A nanobody against a bacterial acylphosphatase

The target is acylphosphatase from the pseudomallei group, a small enzyme that hydrolyzes acyl phosphates.

Target sequence: MSGDDLDERIETYYVRVRGVVQGVGFRHATVREAHALKLRGWVANLDDGSVEAMLQGSAPQIDRMLAWLRHGPPAAHVTEVTFEEHRTDKRFERFQQH

Starting nanobody: EVQLVESGGGVVQPGRSLRLSCAASGFTFSSYVMHWVRQAPGKGLEWIGNIFGSVMIDYNPSLKSLVTISRDDSTNTLYLQMNSLRAEDTAIYYCARGNFWNLKNPLKAIDSWGKGTLVTVSS

Here is the predicted structure of the unmutated complex.
């Protein structure tokens, strides 16, 4: 049993990414990065051309993910990242592309 | 009520270093992007940089070799370390809060401001 993970608070953030971020492999790259960081949640395209995500995990992993989202995959050009903590009891089992 | 209180300003000689502090209250400090901004006499606002968490740190490229921003979430305190101060660094220095990152205009993300602390760099 991994006792160290039981001592960390799980946080949940809703994130919106704007720029040239659709049609550039952004969602696929987000899933790969989230798995590497052991984050749970999801990523999806919005009709206005932005990408939204829900990130759930420890504060250090969320910090790293937010830093990565400012750049995204090589073909992306990110201009704005908004994020807001959501307080929830919901627990995601994996990180999925929607 | 959101409160941001800067301290550590004063008169300092050129070439010296200075550390400013900002005490924050009235909100969940760790959940927000914190900024430093300055305004020299007779000039507009100049964004210095921002920080979220321990790794999301950005600086104005023209100042990045001279400043270091840090935060301590356990004491709700934001810090600005300034090195090799010059007369043109004389300004009111503001602590500020925001909730997003924007590539072109970081000031657009700011929703709350401190009162500022005056730094005067003089012989």

The site joins a target helix, bearing Asp63, Leu66, Ala67 and Arg70, to strand residues Val78 through Phe83, with Tyr13 and Glu85 nearby. The nanobody starts with its CDR2 loop against the helix, CDR3 along the strand and CDR1 near Phe83 and Glu85.

All structures are computed, and every verdict on binding comes from a predicted interface score, not a measurement. Each round alters the incumbent, the best design so far. Changed residues are the nanobody's, and the residues they contact are the target's. Numbering is sequential along each chain and follows no antibody scheme.

1. Asn99→Met + Asn102→Lys replaces two CDR3 residues that only graze the strand, at Thr82 and Phe83 and at Thr79 and Glu80 respectively. The variant is inferior by the score. No reliable pose emerges, and such faint contacts do not explain the loss.

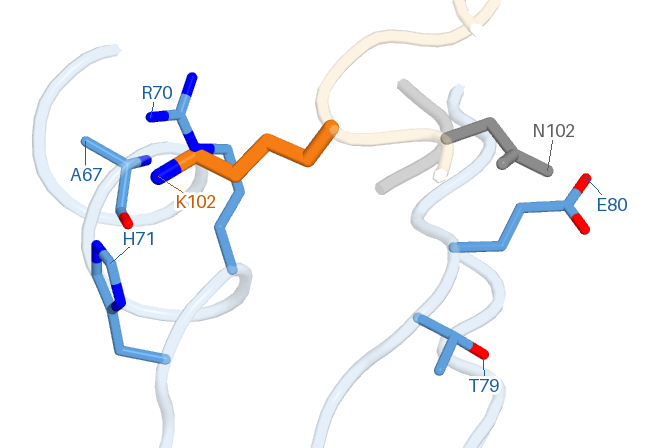
Asn102→Lys overlaid on the earlier pose near target Thr79 and Glu80, with the old side chain gray, the new one orange and target residues blue. Each close-up shows one of several predicted models, with close polar atoms joined by dashes; only those that persist from model to model count as bonds in the text.

2. Ile57→Tyr + Trp101→Tyr alters a marginal neighbor of Arg70 and a tryptophan that rests on Arg70 and Val78 through Val81, pairing backbones with Val81. The changes are predicted to destabilize the complex greatly. The placement becomes uncertain; tyrosine may fit poorly at either position.

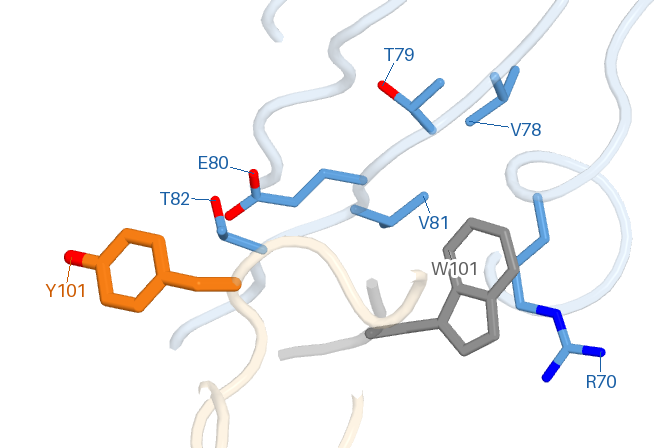
Trp101→Tyr overlaid on the earlier pose beside target Arg70 and Val78 through Thr82.

3. Asn99→Phe + Leu103→Phe puts rings in place of the lightly engaged asparagine and a leucine that meets Thr79 through packing and a backbone hydrogen bond. By the score, the result is far inferior. It has no dependable pose, perhaps because the rings crowd the strand.

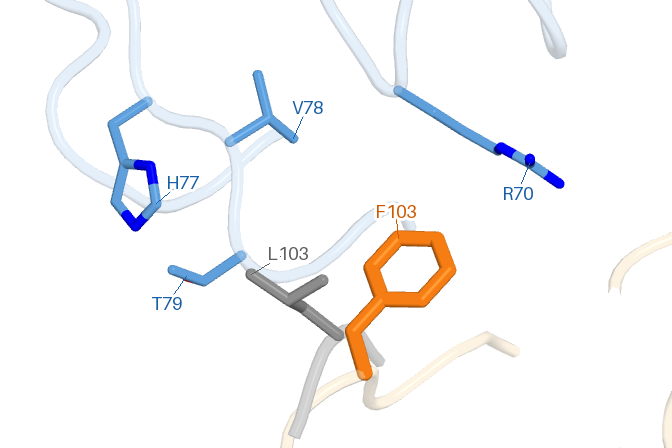
Leu103→Phe overlaid on the earlier pose near target Val78 and Thr79.

4. Gly53→Ala + Ser54→Arg acts beside Asp63, which the glycine brushes and the serine holds by a backbone hydrogen bond. The score is essentially unchanged, and the incumbent stays. Arg54 finds no steady partner and nanobody Ser31 and Phe52 lose contacts, but added packing by Met56 and Trp101 may compensate.

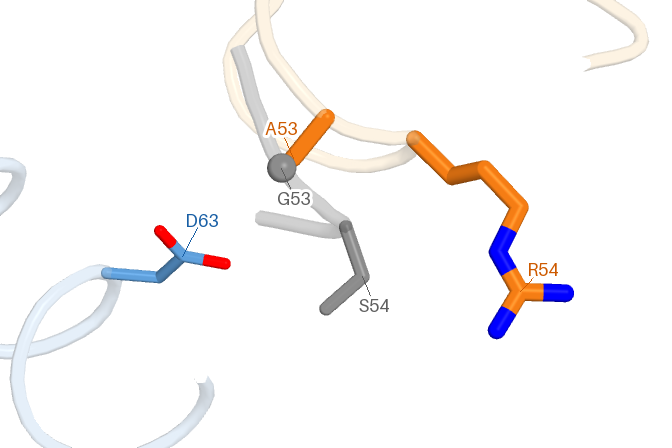
Gly53→Ala + Ser54→Arg beside target Asp63.

5. Trp101→Ala + Asn102→Lys + Leu103→Tyr rewrites the segment whose backbone bonds to Val81 and Thr79. A large destabilization is predicted. The nanobody cannot be placed reliably; losing nearly the whole side chain at 101 is one plausible cause.

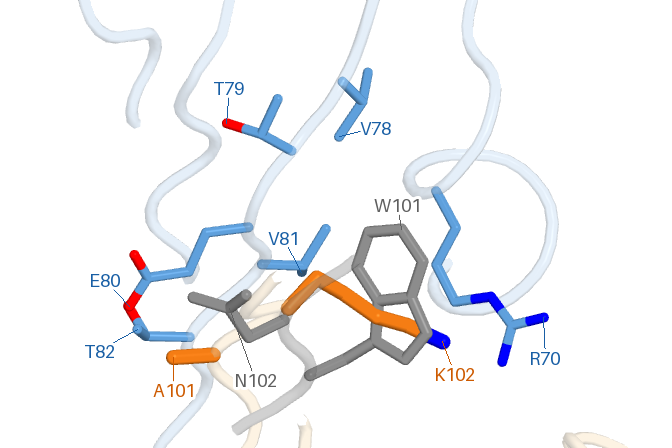
Trp101→Ala + Asn102→Lys overlaid on the earlier pose along target Val78 through Thr82.

6. Met56→Trp + Asn102→Lys replaces the methionine lying against Leu66, Ala67, Arg70 and Phe83, along with the asparagine near Glu80. This variant is far inferior by the score. Its pose is unresolved, and a rigid indole may not fit where a flexible chain does.

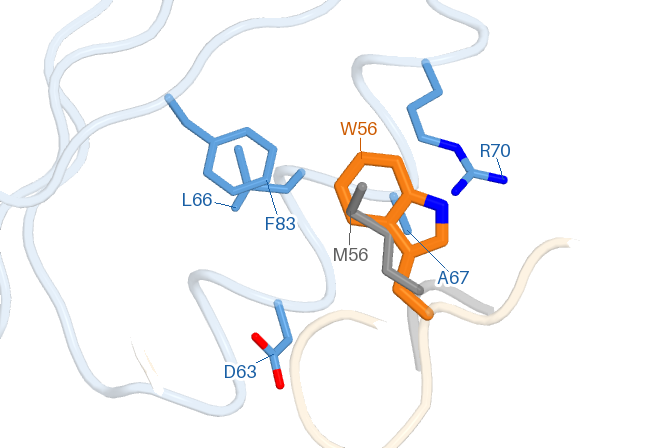
Met56→Trp overlaid on the earlier pose among target Leu66, Ala67, Arg70 and Phe83.

7. Gly53→Tyr + Met56→Leu + Phe100→Lys changes the same methionine, the glycine near Asp63 and a ring resting on Glu80 and Thr82. Together they are predicted to destabilize the complex severely. With no trustworthy pose, the effects of bulk, branching and charge cannot be separated.

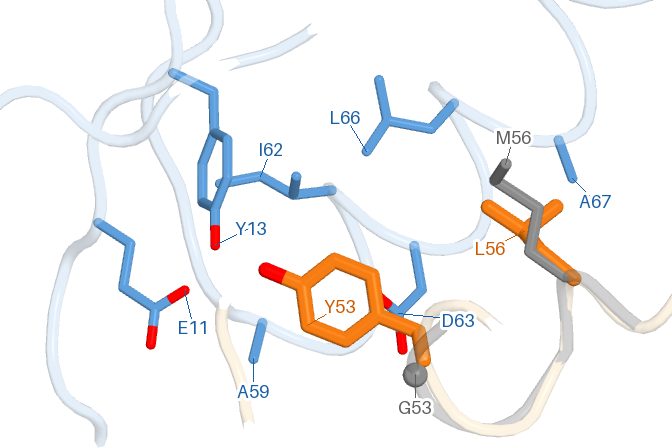
Gly53→Tyr + Met56→Leu overlaid on the earlier pose near target Tyr13, Asp63 and Leu66.

8. Ser54→Tyr + Val55→His + Asn102→Tyr enlarges two partners of Asp63 and the asparagine skirting Thr79 and Glu80. The score marks the variant as inferior. No clear arrangement is found, possibly because the CDR2 turn has little room for two rings.

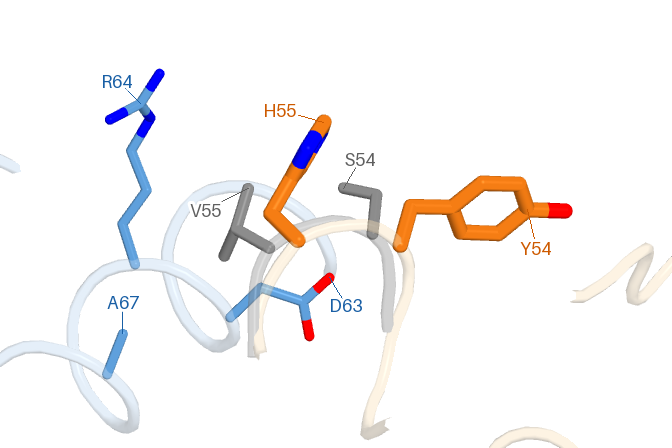
Ser54→Tyr + Val55→His overlaid on the earlier pose by target Asp63, Arg64 and Ala67.

9. Phe52→Tyr + Met56→Val + Leu103→Asn alters the ring touching Tyr13, Leu66 and Phe83, the methionine on the helix and the leucine on Thr79. The design is much inferior by the score. Its placement is uncertain; shorter or more polar side chains probably weaken nonpolar packing.

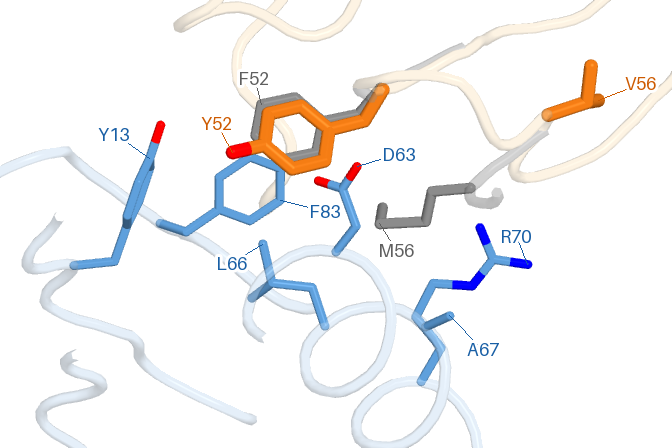
Phe52→Tyr + Met56→Val overlaid on the earlier pose against target Tyr13, Leu66 and Phe83.

10. Ser30→Tyr + Val33→Ile changes a CDR1 serine that scarcely reaches Tyr13 and a valine lying on Phe83. The pair is predicted to stabilize the complex greatly, and the variant becomes the incumbent. Ile33 still meets Phe83, while Tyr30 has no steady partner. Nanobody Met56, Trp101 and Leu103 gain packing on Asp63, Phe83 and Val78 respectively, though Ser31 and Phe52 lose contacts. The benefit may come from a resettling of the interface, but similar shifts bring no gain in round 4.

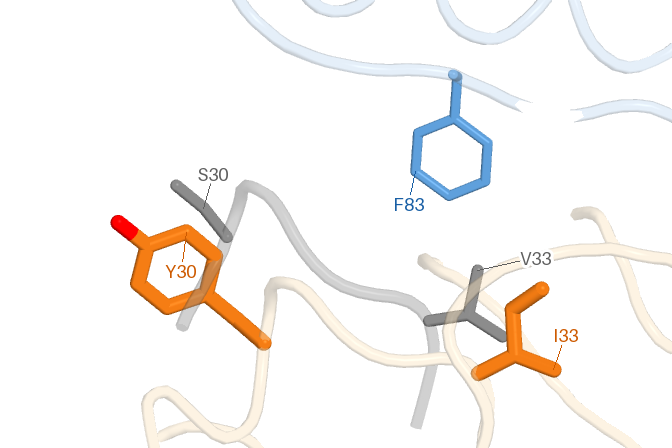
Ser30→Tyr + Val33→Ile with target Phe83.

11. Phe100→Gly + Trp101→Met + Lys104→Val trims three side chains: the first touches Thr82, the second Arg70, Val81 and Phe83, and the third Thr79. The variant is superior by the score and takes over as incumbent. Gly100 only skims the strand, Met101 keeps Arg70 and Val81, including the backbone bond, and Val104 keeps Thr79. Nanobody Tyr30 now packs against and hydrogen-bonds to Glu85, and Ser31 reaches Tyr13, while Met56 leaves Asp63. A slimmer CDR3 may seat more easily, though no single change can be credited.

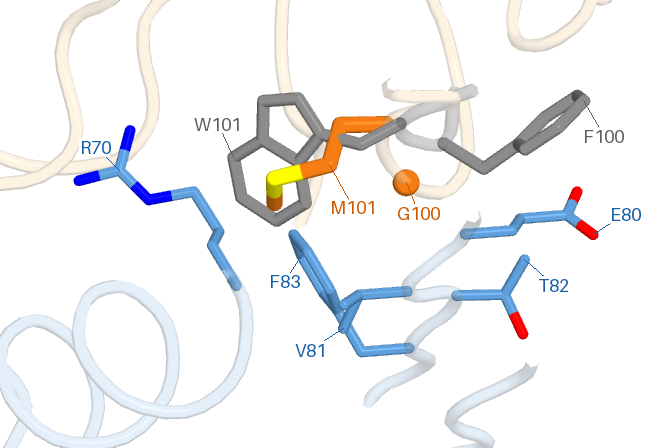
Phe100→Gly + Trp101→Met beside target Arg70 and Glu80 through Phe83.

12. Thr28→Lys + Leu103→Ser replaces a threonine on the fringe of Glu85 and Arg87 and the leucine now covering Arg70, Val78 and Thr79. The prediction is a strongly destabilized complex. Lys28 forms a salt bridge with Glu85 but approaches the like-charged Arg87, and nanobody Tyr30 loses Glu85. Ser103 hydrogen-bonds to Thr79 without the leucine's packing, suggesting that the new polar bonds do not repay what is lost.

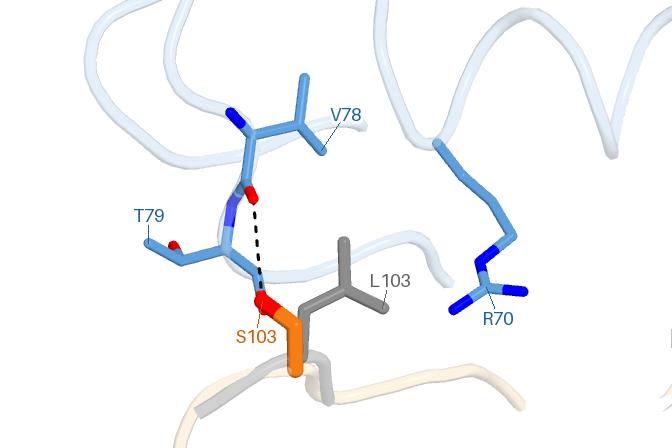
Leu103→Ser beside target Arg70, Val78 and Thr79.

13. Tyr30→Arg + Ser31→Ile exchanges two residues in contact with Glu85, the serine also touching Tyr13. By the score, this design is inferior. Arg30 makes a salt bridge with Glu11 and Ile31 retains Tyr13, but neither holds Glu85, which may account for the decline.

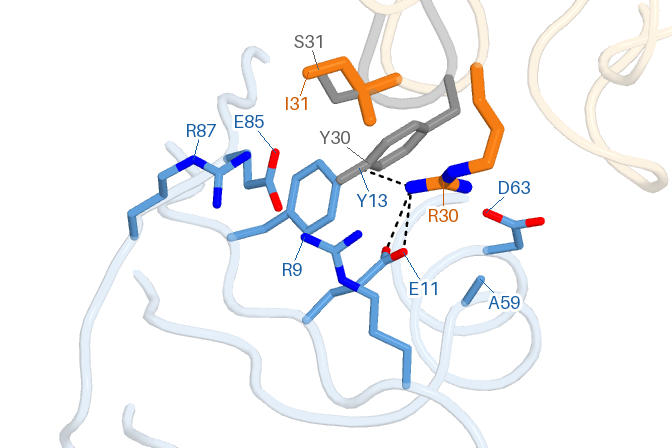
Tyr30→Arg + Ser31→Ile near target Glu11, Tyr13 and Glu85.

14. Ser54→Arg + Asn102→Ile replaces the serine bonded to Asp63 and the asparagine grazing Thr79 and Glu80. The changes are predicted to destabilize the complex sharply, and no reliable pose results. Since Arg54 is tolerated in round 4, suspicion falls on Ile102, although the surrounding sequence differs.

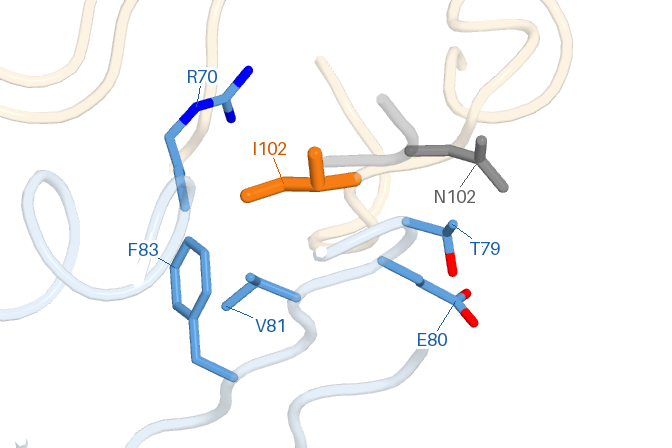
Asn102→Ile near target Thr79, Glu80 and Val81.

15. Ser31→Phe + Ile33→His alters the serine against Tyr13 and Glu85 and an isoleucine now only lightly touching Phe83. The result is far inferior by the score. The nanobody adopts a different pose, with Phe31 on Tyr14 and His33 hydrogen-bonded to His86, so the original arrangement may not accommodate these rings.

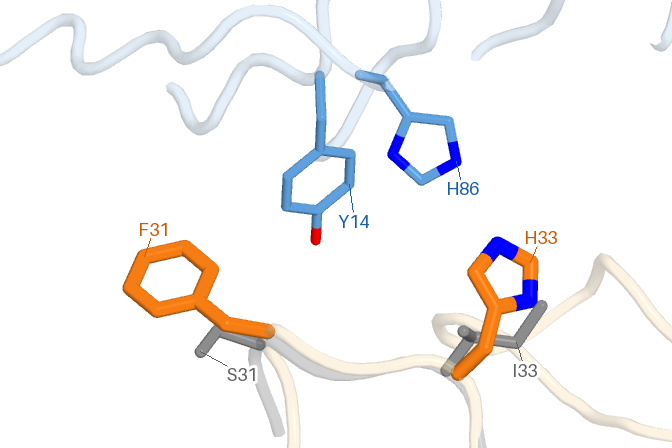
Ser31→Phe + Ile33→His near target Tyr14 and His86, with the old binder overlaid on the new pose.

16. Ile33→Leu + Val104→Tyr changes that slight contact with Phe83 and the valine resting on Thr79. A major destabilization is predicted. Without a dependable pose, either the altered branching or the added bulk could be responsible.

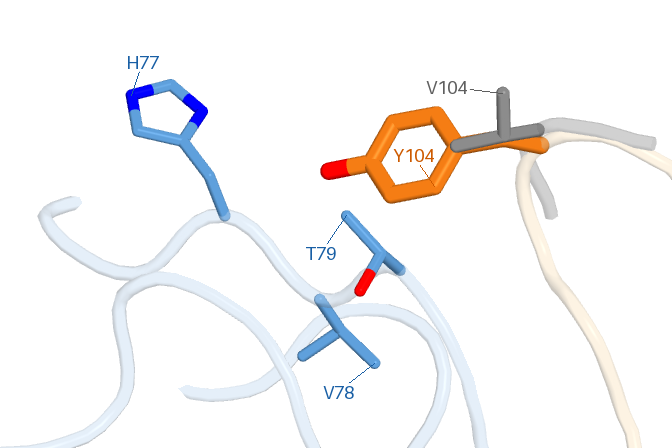
Val104→Tyr overlaid on the earlier pose by target His77, Val78 and Thr79.

17. Tyr30→Lys + Met56→Lys puts positive charges in place of the tyrosine bonded to Glu85 and the methionine spanning Leu66, Ala67, Arg70 and Phe83. The score rates the variant far inferior. Lys30 hardly reaches Glu85, Lys56 gives up Leu66 and Phe83, and nanobody Ser54 and Val55 release Asp63. Repulsion between Lys56 and target Arg70 probably compounds the lost packing.

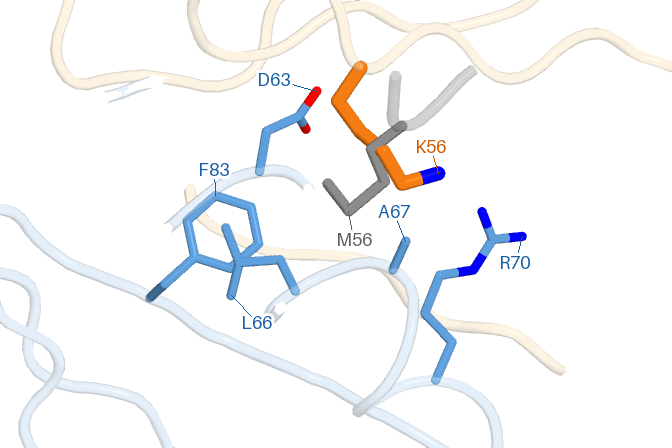
Met56→Lys among target Leu66, Ala67, Arg70 and Phe83.

18. Tyr30→Thr + Met56→Tyr + Asn99→Gly changes the same two residues and an asparagine whose backbone now pairs with Phe83. The combination is predicted to destabilize the complex greatly. Gly99 preserves the backbone bond, but Thr30 lacks the hold on Glu85 and Tyr56 misses Leu66 and Phe83. These losses echo round 17 and are the likelier cause.

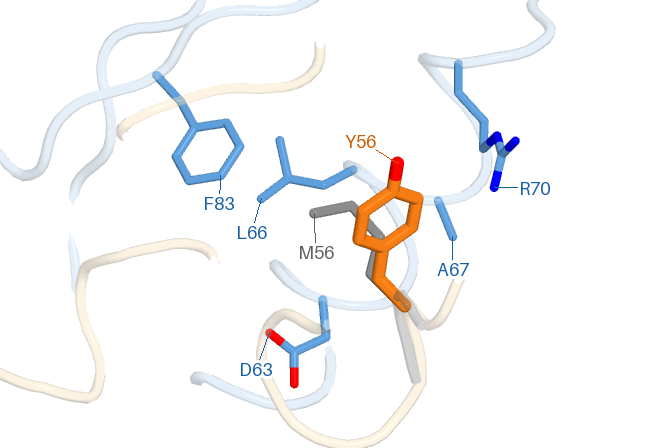
Met56→Tyr among target Leu66, Ala67, Arg70 and Phe83.

The best design is the incumbent from round 11, carrying Ser30→Tyr + Val33→Ile + Phe100→Gly + Trp101→Met + Lys104→Val. It is far superior to the start by the score, and its interface is predicted with moderate confidence.

Final sequence: EVQLVESGGGVVQPGRSLRLSCAASGFTFYSYIMHWVRQAPGKGLEWIGNIFGSVMIDYNPSLKSLVTISRDDSTNTLYLQMNSLRAEDTAIYYCARGNGMNLVNPLKAIDSWGKGTLVTVSS

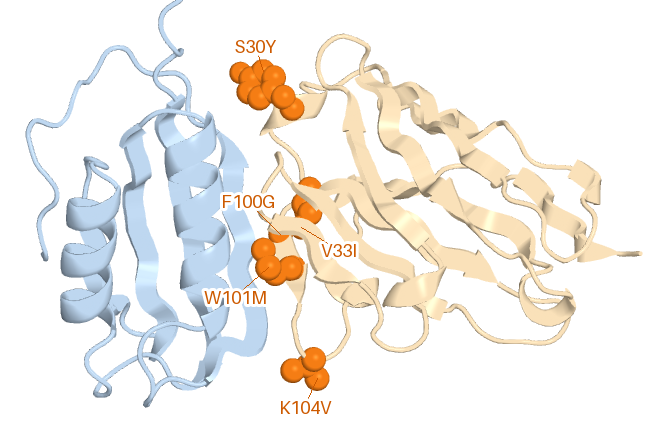
The final complex, with the target pale blue, the nanobody pale orange and side chains that differ from the start as orange spheres.

At the helix, the predictions favor nonpolar cover for target Leu66 and Phe83, supplied by nanobody Phe52 and a flexible Met56. Around these, compact Ser54 and Val55 meet target Asp63, and Asp58 forms a salt bridge with target Arg70. Along the strand, they favor backbone hydrogen bonds from nanobody positions 99, 101 and 103 to target Phe83, Val81 and Thr79, with glycine at 100 and aliphatic side chains at 101, 103 and 104. In CDR1, they favor Tyr30 against target Glu85, a small Ser31 and isoleucine at 33.

They disfavor positive charge beside target Arg70, new rings along CDR3, and polar contacts bought at the expense of packing. Every variant that replaces nanobody Met56, Asn102 or Leu103 is inferior by the score. Because changes always come in groups, this argues for keeping those residues without proving any one essential.